Target, damage-inducible protein DinB from Bacillaceae: MYIKNVIHQLSLCVESVFEMMEMINEEDLHFRPIDDKKSIGELVQHVCELIGADLEIMRGTSQEMMANYYTKVKCSTLDEMKSLLQKNVHDLNEIFFNMKDEELFEKTTSYWGLQYSRFEWLLEILVHFTHHRAQLHMQLVQKKGNINIQLF

Starting nanobody, numbered sequentially along the chain: EVQVVESGGGLVQPGGSLRLSCAASGFKRIFVLYDIGWYRQAPGNQHERVAIISDTGDTEYPDSVKGRFTISRDNAKNTGYLQMNSLKSEDTAVYYCATKYALLAESDDEYWGQGTQVTVSS

The predicted pose of the binder on its target:
Amino acid sequence: MYIKNVIHQLSLCVESVFEMMEMINEEDLHFRPIDDKKSIGELVQHVCELIGADLEIMRGTSQEMMANYYTKVKCSTLDEMKSLLQKNVHDLNEIFFNMKDEELFEKTTSYWGLQYSRFEWLLEILVHFTHHRAQLHMQLVQKKGNINIQLF
Amino acid sequence: EVQVVESGGGLVQPGGSLRLSCAASGFKRIFVLYDIGWYRQAPGNQHERVAIISDTGDTEYPDSVKGRFTISRDNAKNTGYLQMNSLKSEDTAVYYCATKYALLAESDDEYWGQGTQVTVSS
């Protein structure tokens, strides 16, 4: 019930990110509008990995093992980033789709001590993804001008 | 309006080959995010899935066609393909292409074509 609605909203956000990524060519990946902030390529990598990263954190993955995760999922191309995003959404669906309420509302602890139920982790993932989607959208508008993408 | 249209069917002798195409248009969502499946139905029988290729490119085949049929996709052309080799009379059926949105475990976003006839006869 609740899980399906949250995953549905996440899928809409993911779809819009795919539409943005279809507008990005390999040259765009190096565009860095603000020095010391992410390039489009770095931001796309972050957007594509964050679902998987937050799932690892929800499972209680240590800080050291999270560093290994980020190295493992580092992409070199836009196509690899698209594949990473698809994989992460499929993994999220597998974890949550059949999860029973007692497991869903059981708390897990991040490596820095934050405790959320798995349901709140799911909500955090949606919020986290949507935040970075907004950043990507703004950088893409800065690079390409008006873009015709439905965000809501 | 979303359309899924099969082509490439026809009459072929046993042992022959055919390549079916599945052209998609009018999708509200990006085609790459859909699974593509091929199904067949012979008169008096239920639909049988003969191939599926996921949005990530993973493929599955039932034993009845494994090794003879190959599914593929060209996302730039919004098209799926079914290569059918070593055809047998048992493969005679109407073949349907179906697409289903892959990012939701339960989705009503599913589209079927009208079907294309494949007849394997000497």
């Amino acid at each position: 019930m609740y899980i399906k609605n949250v995953i549905h909203q996440l899928s809409l956000c993911v779809e819009s990110v795919f539409e943005m990524m279809e507008m990005i060519n390999e040259e765009d990946l190096h565009f860095r509008p603000i020095d010391d902030k992410k390039s489009i390529g770095e931001l796309v990598q972050h957007v594509c990995e964050l679902i998987g990263a937050d799932l690892e954190i929800m499972r209680g993955t240590s800080q050291e093992m999270m560093a290994n995760y980020y190295t493992k999922v580092k992409c070199s191309t836009l196509d690899e980033m698209k594949s990473l995003l698809q994989k992460n959404v499929h993994d999220l669906n597998e974890i949550f789709f059949n999860m029973k309420d007692e497991e869903l509302f059981e708390k897990t602890t991040s490596y820095w001590g934050l405790q959320y139920s798995r349901f709140e982790w799911l909500l955090e993932i949606l919020v986290h993804f949507t935040h970075h989607r907004a950043q990507l959208h703004m950088q893409l508008v800065q690079k390409k001008g008006n873009i015709n993408i439905q965000l809501f | 309006e979303v359309q899924v249209v099969e082509s490439g069917g026809g009459l072929v002798q046993p042992g022959g080959s055919l390549r079916l195409s599945c052209a998609a248009s009018g999708f509200k969502r990006i085609f790459v995010l859909y699974d593509i499946g091929w199904y067949r139905q012979a008169p008096g029988n239920q639909h049988e899935r003969v191939a599926i290729i996921s949005d990530t490119g993973d493929t599955e085949y039932p034993d009845s066609v494994k090794g003879r049929f190959t599914i593929s996709r060209d996302n730039a052309k919004n098209t799926g393909y079914l290569q059918m080799n070593s055809l047998k009379s048992e493969d005679t059926a109407v073949y349907y292409c179906a697409t289903k949105y892959a990012l939701l475990a339960e989705s009503d976003d599913e589209y079927w074509g009208q079907g294309t006839q494949v007849t394997v006869s000497s």

All structures and effects on binding here are computed, and none has been measured in a laboratory.

Q: With the starting nanobody as the parent sequence, what does A to I at position 102, in CDR3, do?

A: Predicted binding is weaker. The binder's A102 only grazes target H90, and with isoleucine the nanobody cannot be placed reliably. There may be too little room for a larger, branched side chain.

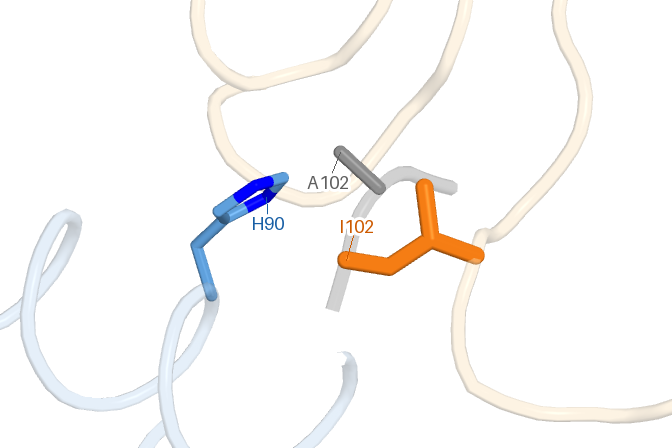
A to I at position 102 beside target H90, with the old side chain in gray, the new one in orange and target residues in blue. Only one of the repeated predictions is pictured each time, with dashes for its possible hydrogen bonds; a bond that most other predictions lack is treated as absent in the text.

Q: How does a variant fare with D to P at position 55 in CDR2, plus Y to V at position 101 and E to V at position 106 in CDR3?

A: It scores below the parent sequence, and its placement is uncertain. The binder's D55 hydrogen-bonds to target Q86 and H90, Y101 brushes target S11 and E15, and E106 forms a salt bridge with target K4 while resting against F97. Proline constrains the backbone and all three mutations remove polar groups, so any could be responsible.

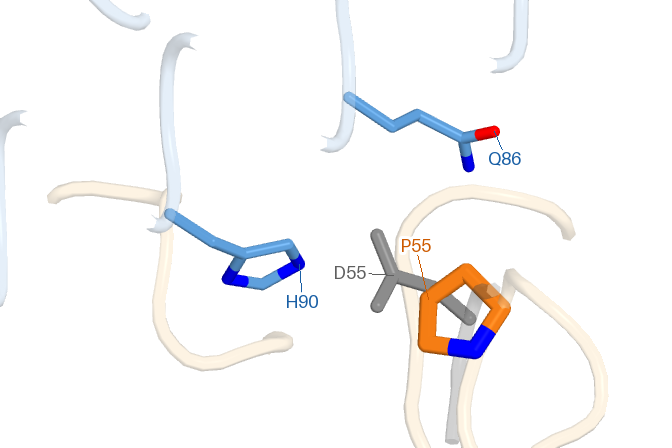
D to P at position 55 near target Q86 and H90, with the variant overlaid on the parent's pose.

Q: What about D to T at position 55 alone?

A: The variant scores below the parent sequence and has no dependable binding geometry. Threonine can form hydrogen bonds, but it is neutral and branched, so it may not reproduce aspartate's fit with target Q86 and H90.

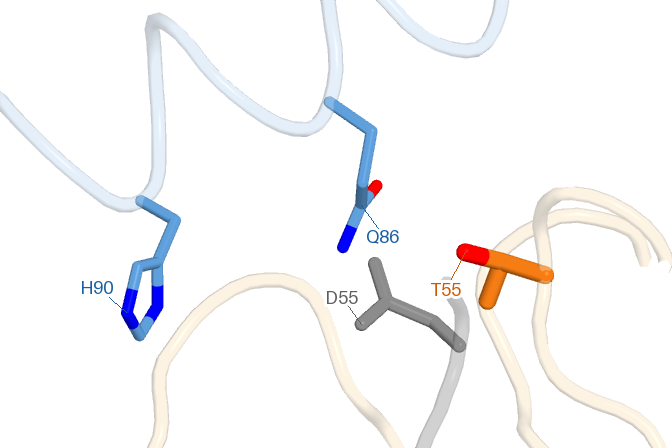
D to T at position 55, with target Q86 and H90.

Q: What follows from L to K at position 33 in CDR1, with Y to A at position 101 and L to V at position 104 in CDR3?

A: Predicted binding weakens. In the parent, L33 lies against target E15 and F18, and L104 against target I7 and H8. Putting a charge beside an aromatic ring or shortening the CDR3 side chains could spoil the packing, but the new complex is too uncertain to tell.

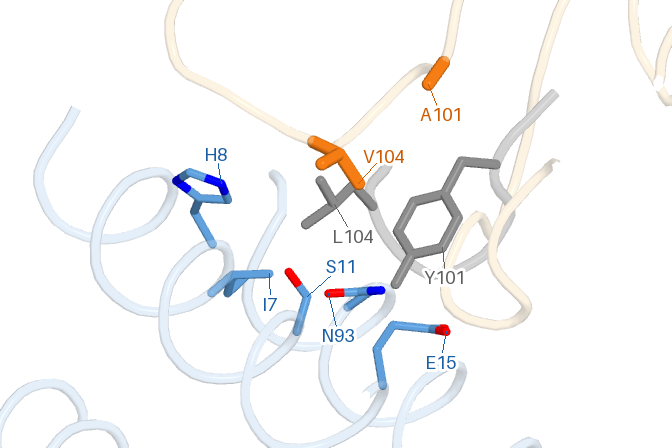
L to V at position 104 and Y to A at position 101, with target I7, H8, S11 and E15.

Q: How do K to H at position 28 in CDR1, Y to K at position 101 and A to H at position 105 in CDR3 perform together?

A: They score below the parent sequence, leaving the binding arrangement unresolved. The binder's K28 has no consistent contact, whereas A105 sits against target F97 and Y101 lightly meets the target. The CDR3 mutations are therefore the likelier causes, though neither is isolated.

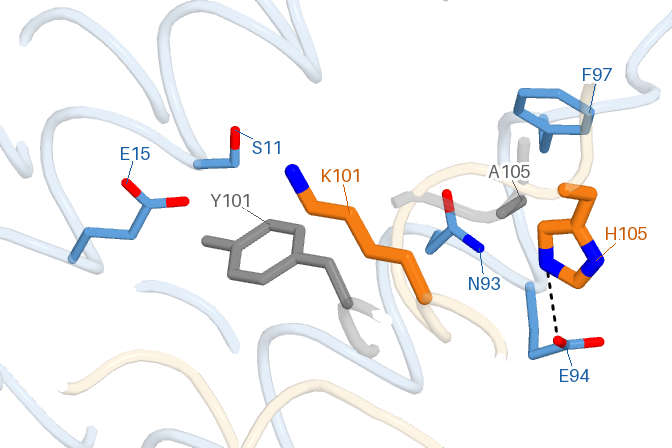
A to H at position 105 and Y to K at position 101, with target S11, E15, N93 and F97.

Q: What is the effect of I to F at position 30 in CDR1 and L to T at position 104?

A: Predicted binding is weaker, with no trustworthy placement. The binder's I30 packs against target F18 and E19, where a rigid ring may fit less well. Threonine at 104 also offers less nonpolar surface to target I7 and H8.

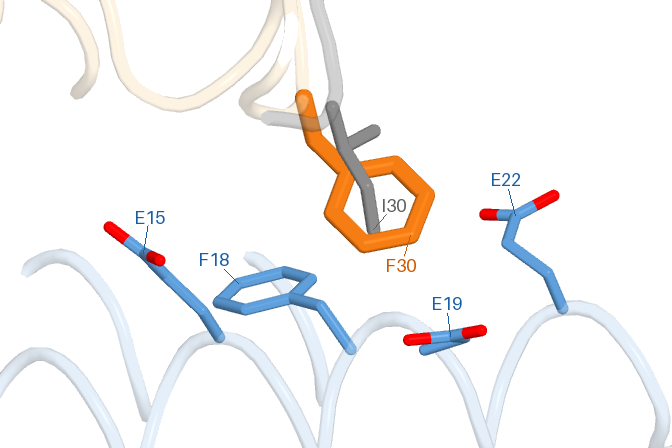
I to F at position 30 among target E15, F18, E19 and E22.

Q: Where does a variant stand with V to H at position 32 in CDR1, Y to S at position 101 and A to T at position 102?

A: It scores below the parent sequence. The binder's V32 makes a nonpolar contact with target F18, and histidine brings polarity there while CDR3 loses an aromatic ring and gains a branched side chain. No reliable structure separates these effects.

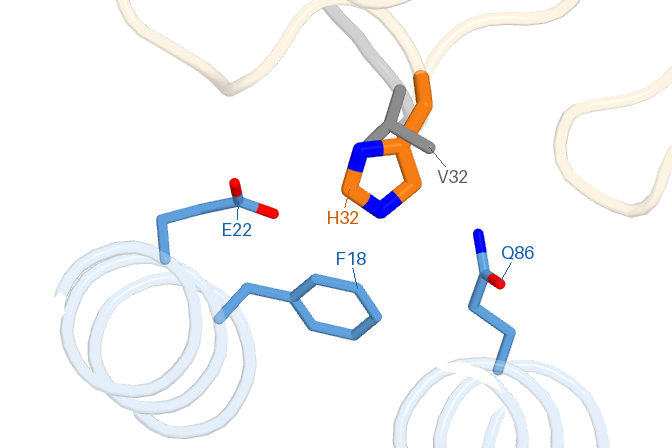
V to H at position 32 near target F18, E22 and Q86, with the variant superimposed on the parent's pose.

Q: What happens with T to Y at position 56 in CDR2 and A to V at position 105?

A: Predicted binding is much stronger, and this variant becomes the parent sequence. Where T56 touches only target Q86, Y56 spans Q86, K87 and H90 and hydrogen-bonds to H90. The binder's V105 keeps the contact with target F97 and adds N93. Elsewhere, its V32 gains a backbone hydrogen bond to target Q86, and its D55 trades the H90 hydrogen bond for packing against Q86. Both larger side chains seem to cover the helical surface more fully, and their separate shares are unknown.

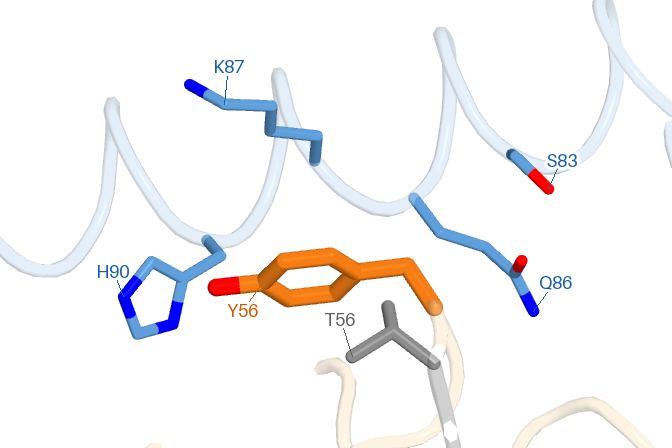
T to Y at position 56, with target S83, Q86, K87 and H90.

Q: How does this parent respond to R to K at position 29 in CDR1, L to I at position 104 and V to P at position 105?

A: The variant scores above it and is carried forward. The binder's K29 still touches target E15 but lacks the salt bridge, I104 keeps target H8 and S11 but loses I7, and P105 retains target N93 and F97. The salt bridge from E106 to target K4 also disappears. These contacts do not explain the gain, although proline might steady CDR3.

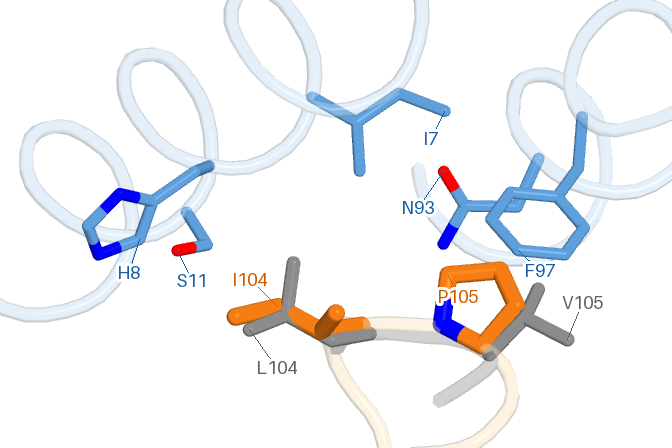
L to I at position 104 and V to P at position 105, with target I7, H8, S11, N93 and F97.

Q: What comes of K to R at position 29, D to S at position 55 and Y to I at position 56?

A: The variant scores far below the parent sequence. R29 restores the salt bridge to target E15, but S55 keeps only a backbone hydrogen bond to target Q86, and I56 no longer reaches target K87 or H90. The binder's V32 also loses target F18. The reduced CDR2 contact probably outweighs the recovered charge pair.

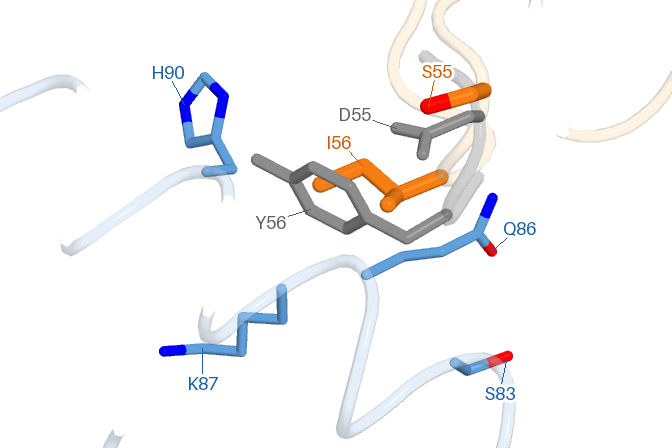
Y to I at position 56 and D to S at position 55, with target Q86, K87 and H90.

Q: How about V to N at position 32, A to H at position 102 and E to I at position 106?

A: Predicted binding is far weaker, and the complex is poorly defined. In the parent, V32 meets target F18 and Q86, A102 skims target N93, and E106 leans on target F97. Crowding at 102 would fit the earlier isoleucine result, but the other mutations may contribute.

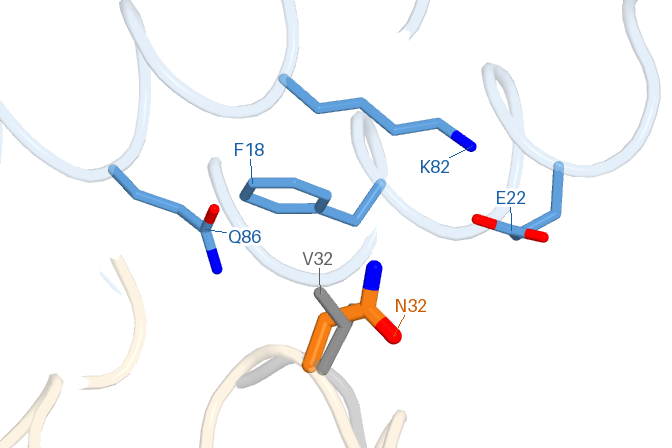
V to N at position 32, with target F18, E22, K82 and Q86.

Q: What do L to V at position 33 and Y to N at position 101 do?

A: Together they score far below the parent sequence, with no clear placement. The binder's L33 packs against target E15 and F18, and in this parent Y101 hydrogen-bonds to that same E15. The shorter replacements may fail to reach their partners.

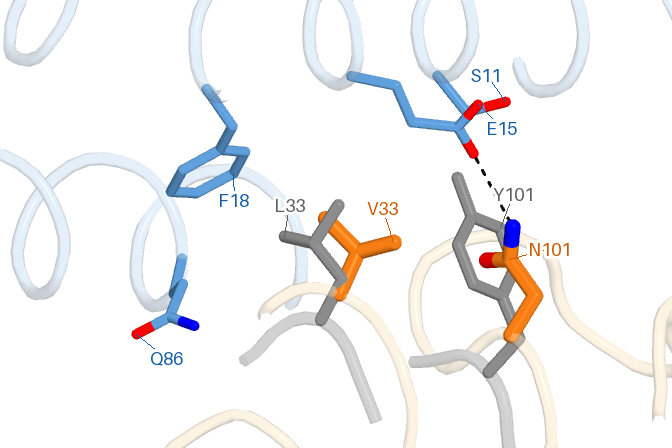
L to V at position 33 and Y to N at position 101, with target S11, E15, F18 and Q86.

Q: What is the result of Y to S at position 101, L to H at position 103 and I to Q at position 104, all in CDR3?

A: Predicted binding becomes much weaker. The parent's L103 nestles against target S11, V14 and V89, with a backbone hydrogen bond to N93, while its I104 touches target H8 and S11. Polar replacements plausibly disrupt this packing, and serine at 101 may not reach target E15. The variant's own contacts cannot be assigned with confidence.

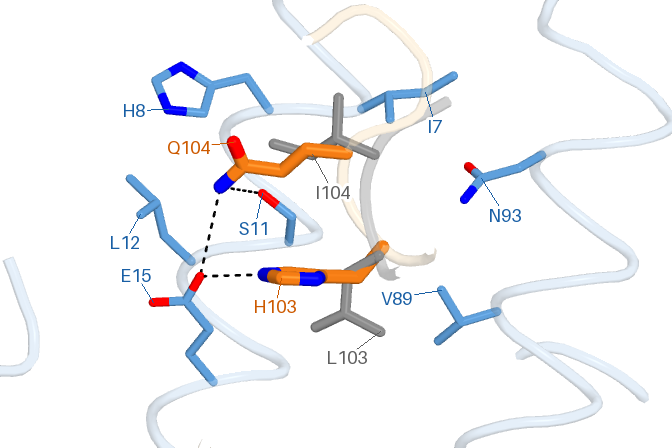
L to H at position 103 and I to Q at position 104, with target H8, S11, V89 and N93.

Q: How does a variant compare when it carries L to V at position 33, Y to T at position 56 and P to V at position 105?

A: It scores far below the parent sequence. V33 loses target E15 and T56 loses target K87 and H90, while V105 keeps proline's partners. The binder's V32 and D55 each give up a hydrogen bond to target Q86. New contacts, including a salt bridge from K29 to target E15, do not compensate. The shorter side chains at 33 and 56 are the likelier causes.

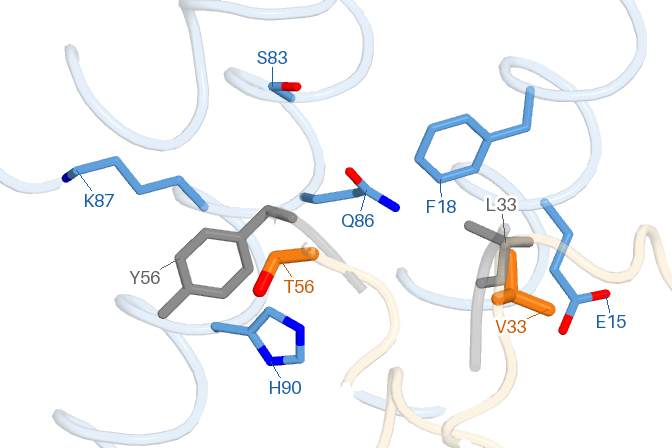
Y to T at position 56 and L to V at position 33, with target E15, F18, Q86, K87 and H90.

Q: What does V to R at position 32 do on its own?

A: Predicted binding is stronger, making this variant the parent sequence. R32 preserves valine's packing against target F18 and its backbone hydrogen bond to Q86. It adds a salt bridge with target D79 and hydrogen bonds to the D79 backbone, S83 and Q86. The binder's L33 also gains target Q86. Arginine's long stem and charged tip apparently outweigh both the nearby positive charge of target K82 and the loss of CDR3 contacts from L103 to target S11 and from I104 to target H8.

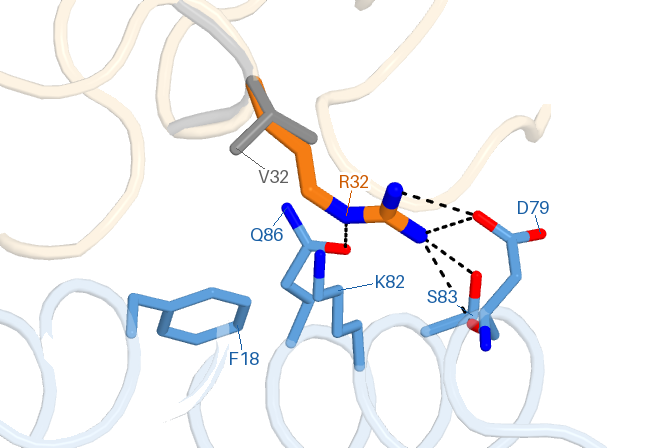
V to R at position 32, with target F18, D79, K82, S83 and Q86.

Q: What follows from L to Q at position 33 and P to L at position 105?

A: The variant scores far below the parent sequence and cannot be positioned reliably. Glutamine puts a polar amide where L33 meets target E15, F18 and Q86. Leucine adds bulk and backbone freedom where P105 meets target N93 and F97. Either could disturb the fit.

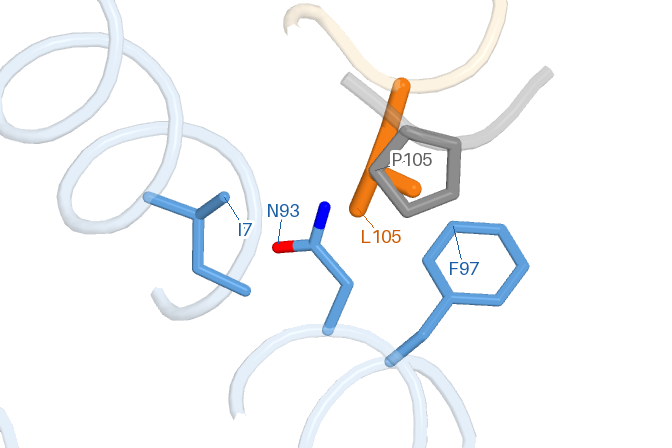
P to L at position 105, with target I7, N93 and F97.

The best design overall is the variant that introduces R32, and it scores far above the start. It also inherits K29, Y56, I104 and P105.

Its sequence is: EVQVVESGGGLVQPGGSLRLSCAASGFKKIFRLYDIGWYRQAPGNQHERVAIISDYGDTEYPDSVKGRFTISRDNAKNTGYLQMNSLKSEDTAVYYCATKYALIPESDDEYWGQGTQVTVSS

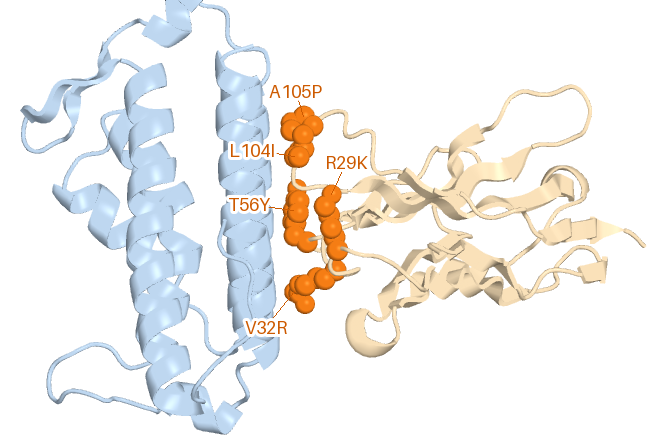
The whole final complex, with the target in pale blue, the binder in pale orange and side chains that differ from the start as orange spheres.

The predictions favor a binder that combines nonpolar packing across DinB's helices with polar contacts around target Q86. In CDR1, they favor aliphatic I30 and L33 against target F18, and a long, positive side chain at 32 that reaches target D79. That arginine is the only gain traced to a single mutation. In CDR2, they favor aspartate at 55 for hydrogen bonding to target Q86, and a broad aromatic residue at 56 spanning target Q86, K87 and H90.

In CDR3, the preferred pattern is Y101 reaching target E15, a small alanine at 102, nonpolar L103 against target V14 and V89, and an aliphatic residue at 104 beside target S11. A compact proline or valine at 105 covers target N93 and F97, with the binder's E106 alongside.

The predictions disfavor bulk at 102 and replacing D55. Variants that shorten 33 or 56, replace Y101, or put polar residues at 33, 103 or 104 also score lower, though that evidence comes from combined mutations. A salt bridge from position 29 to target E15 appears dispensable and does not make up for lost packing.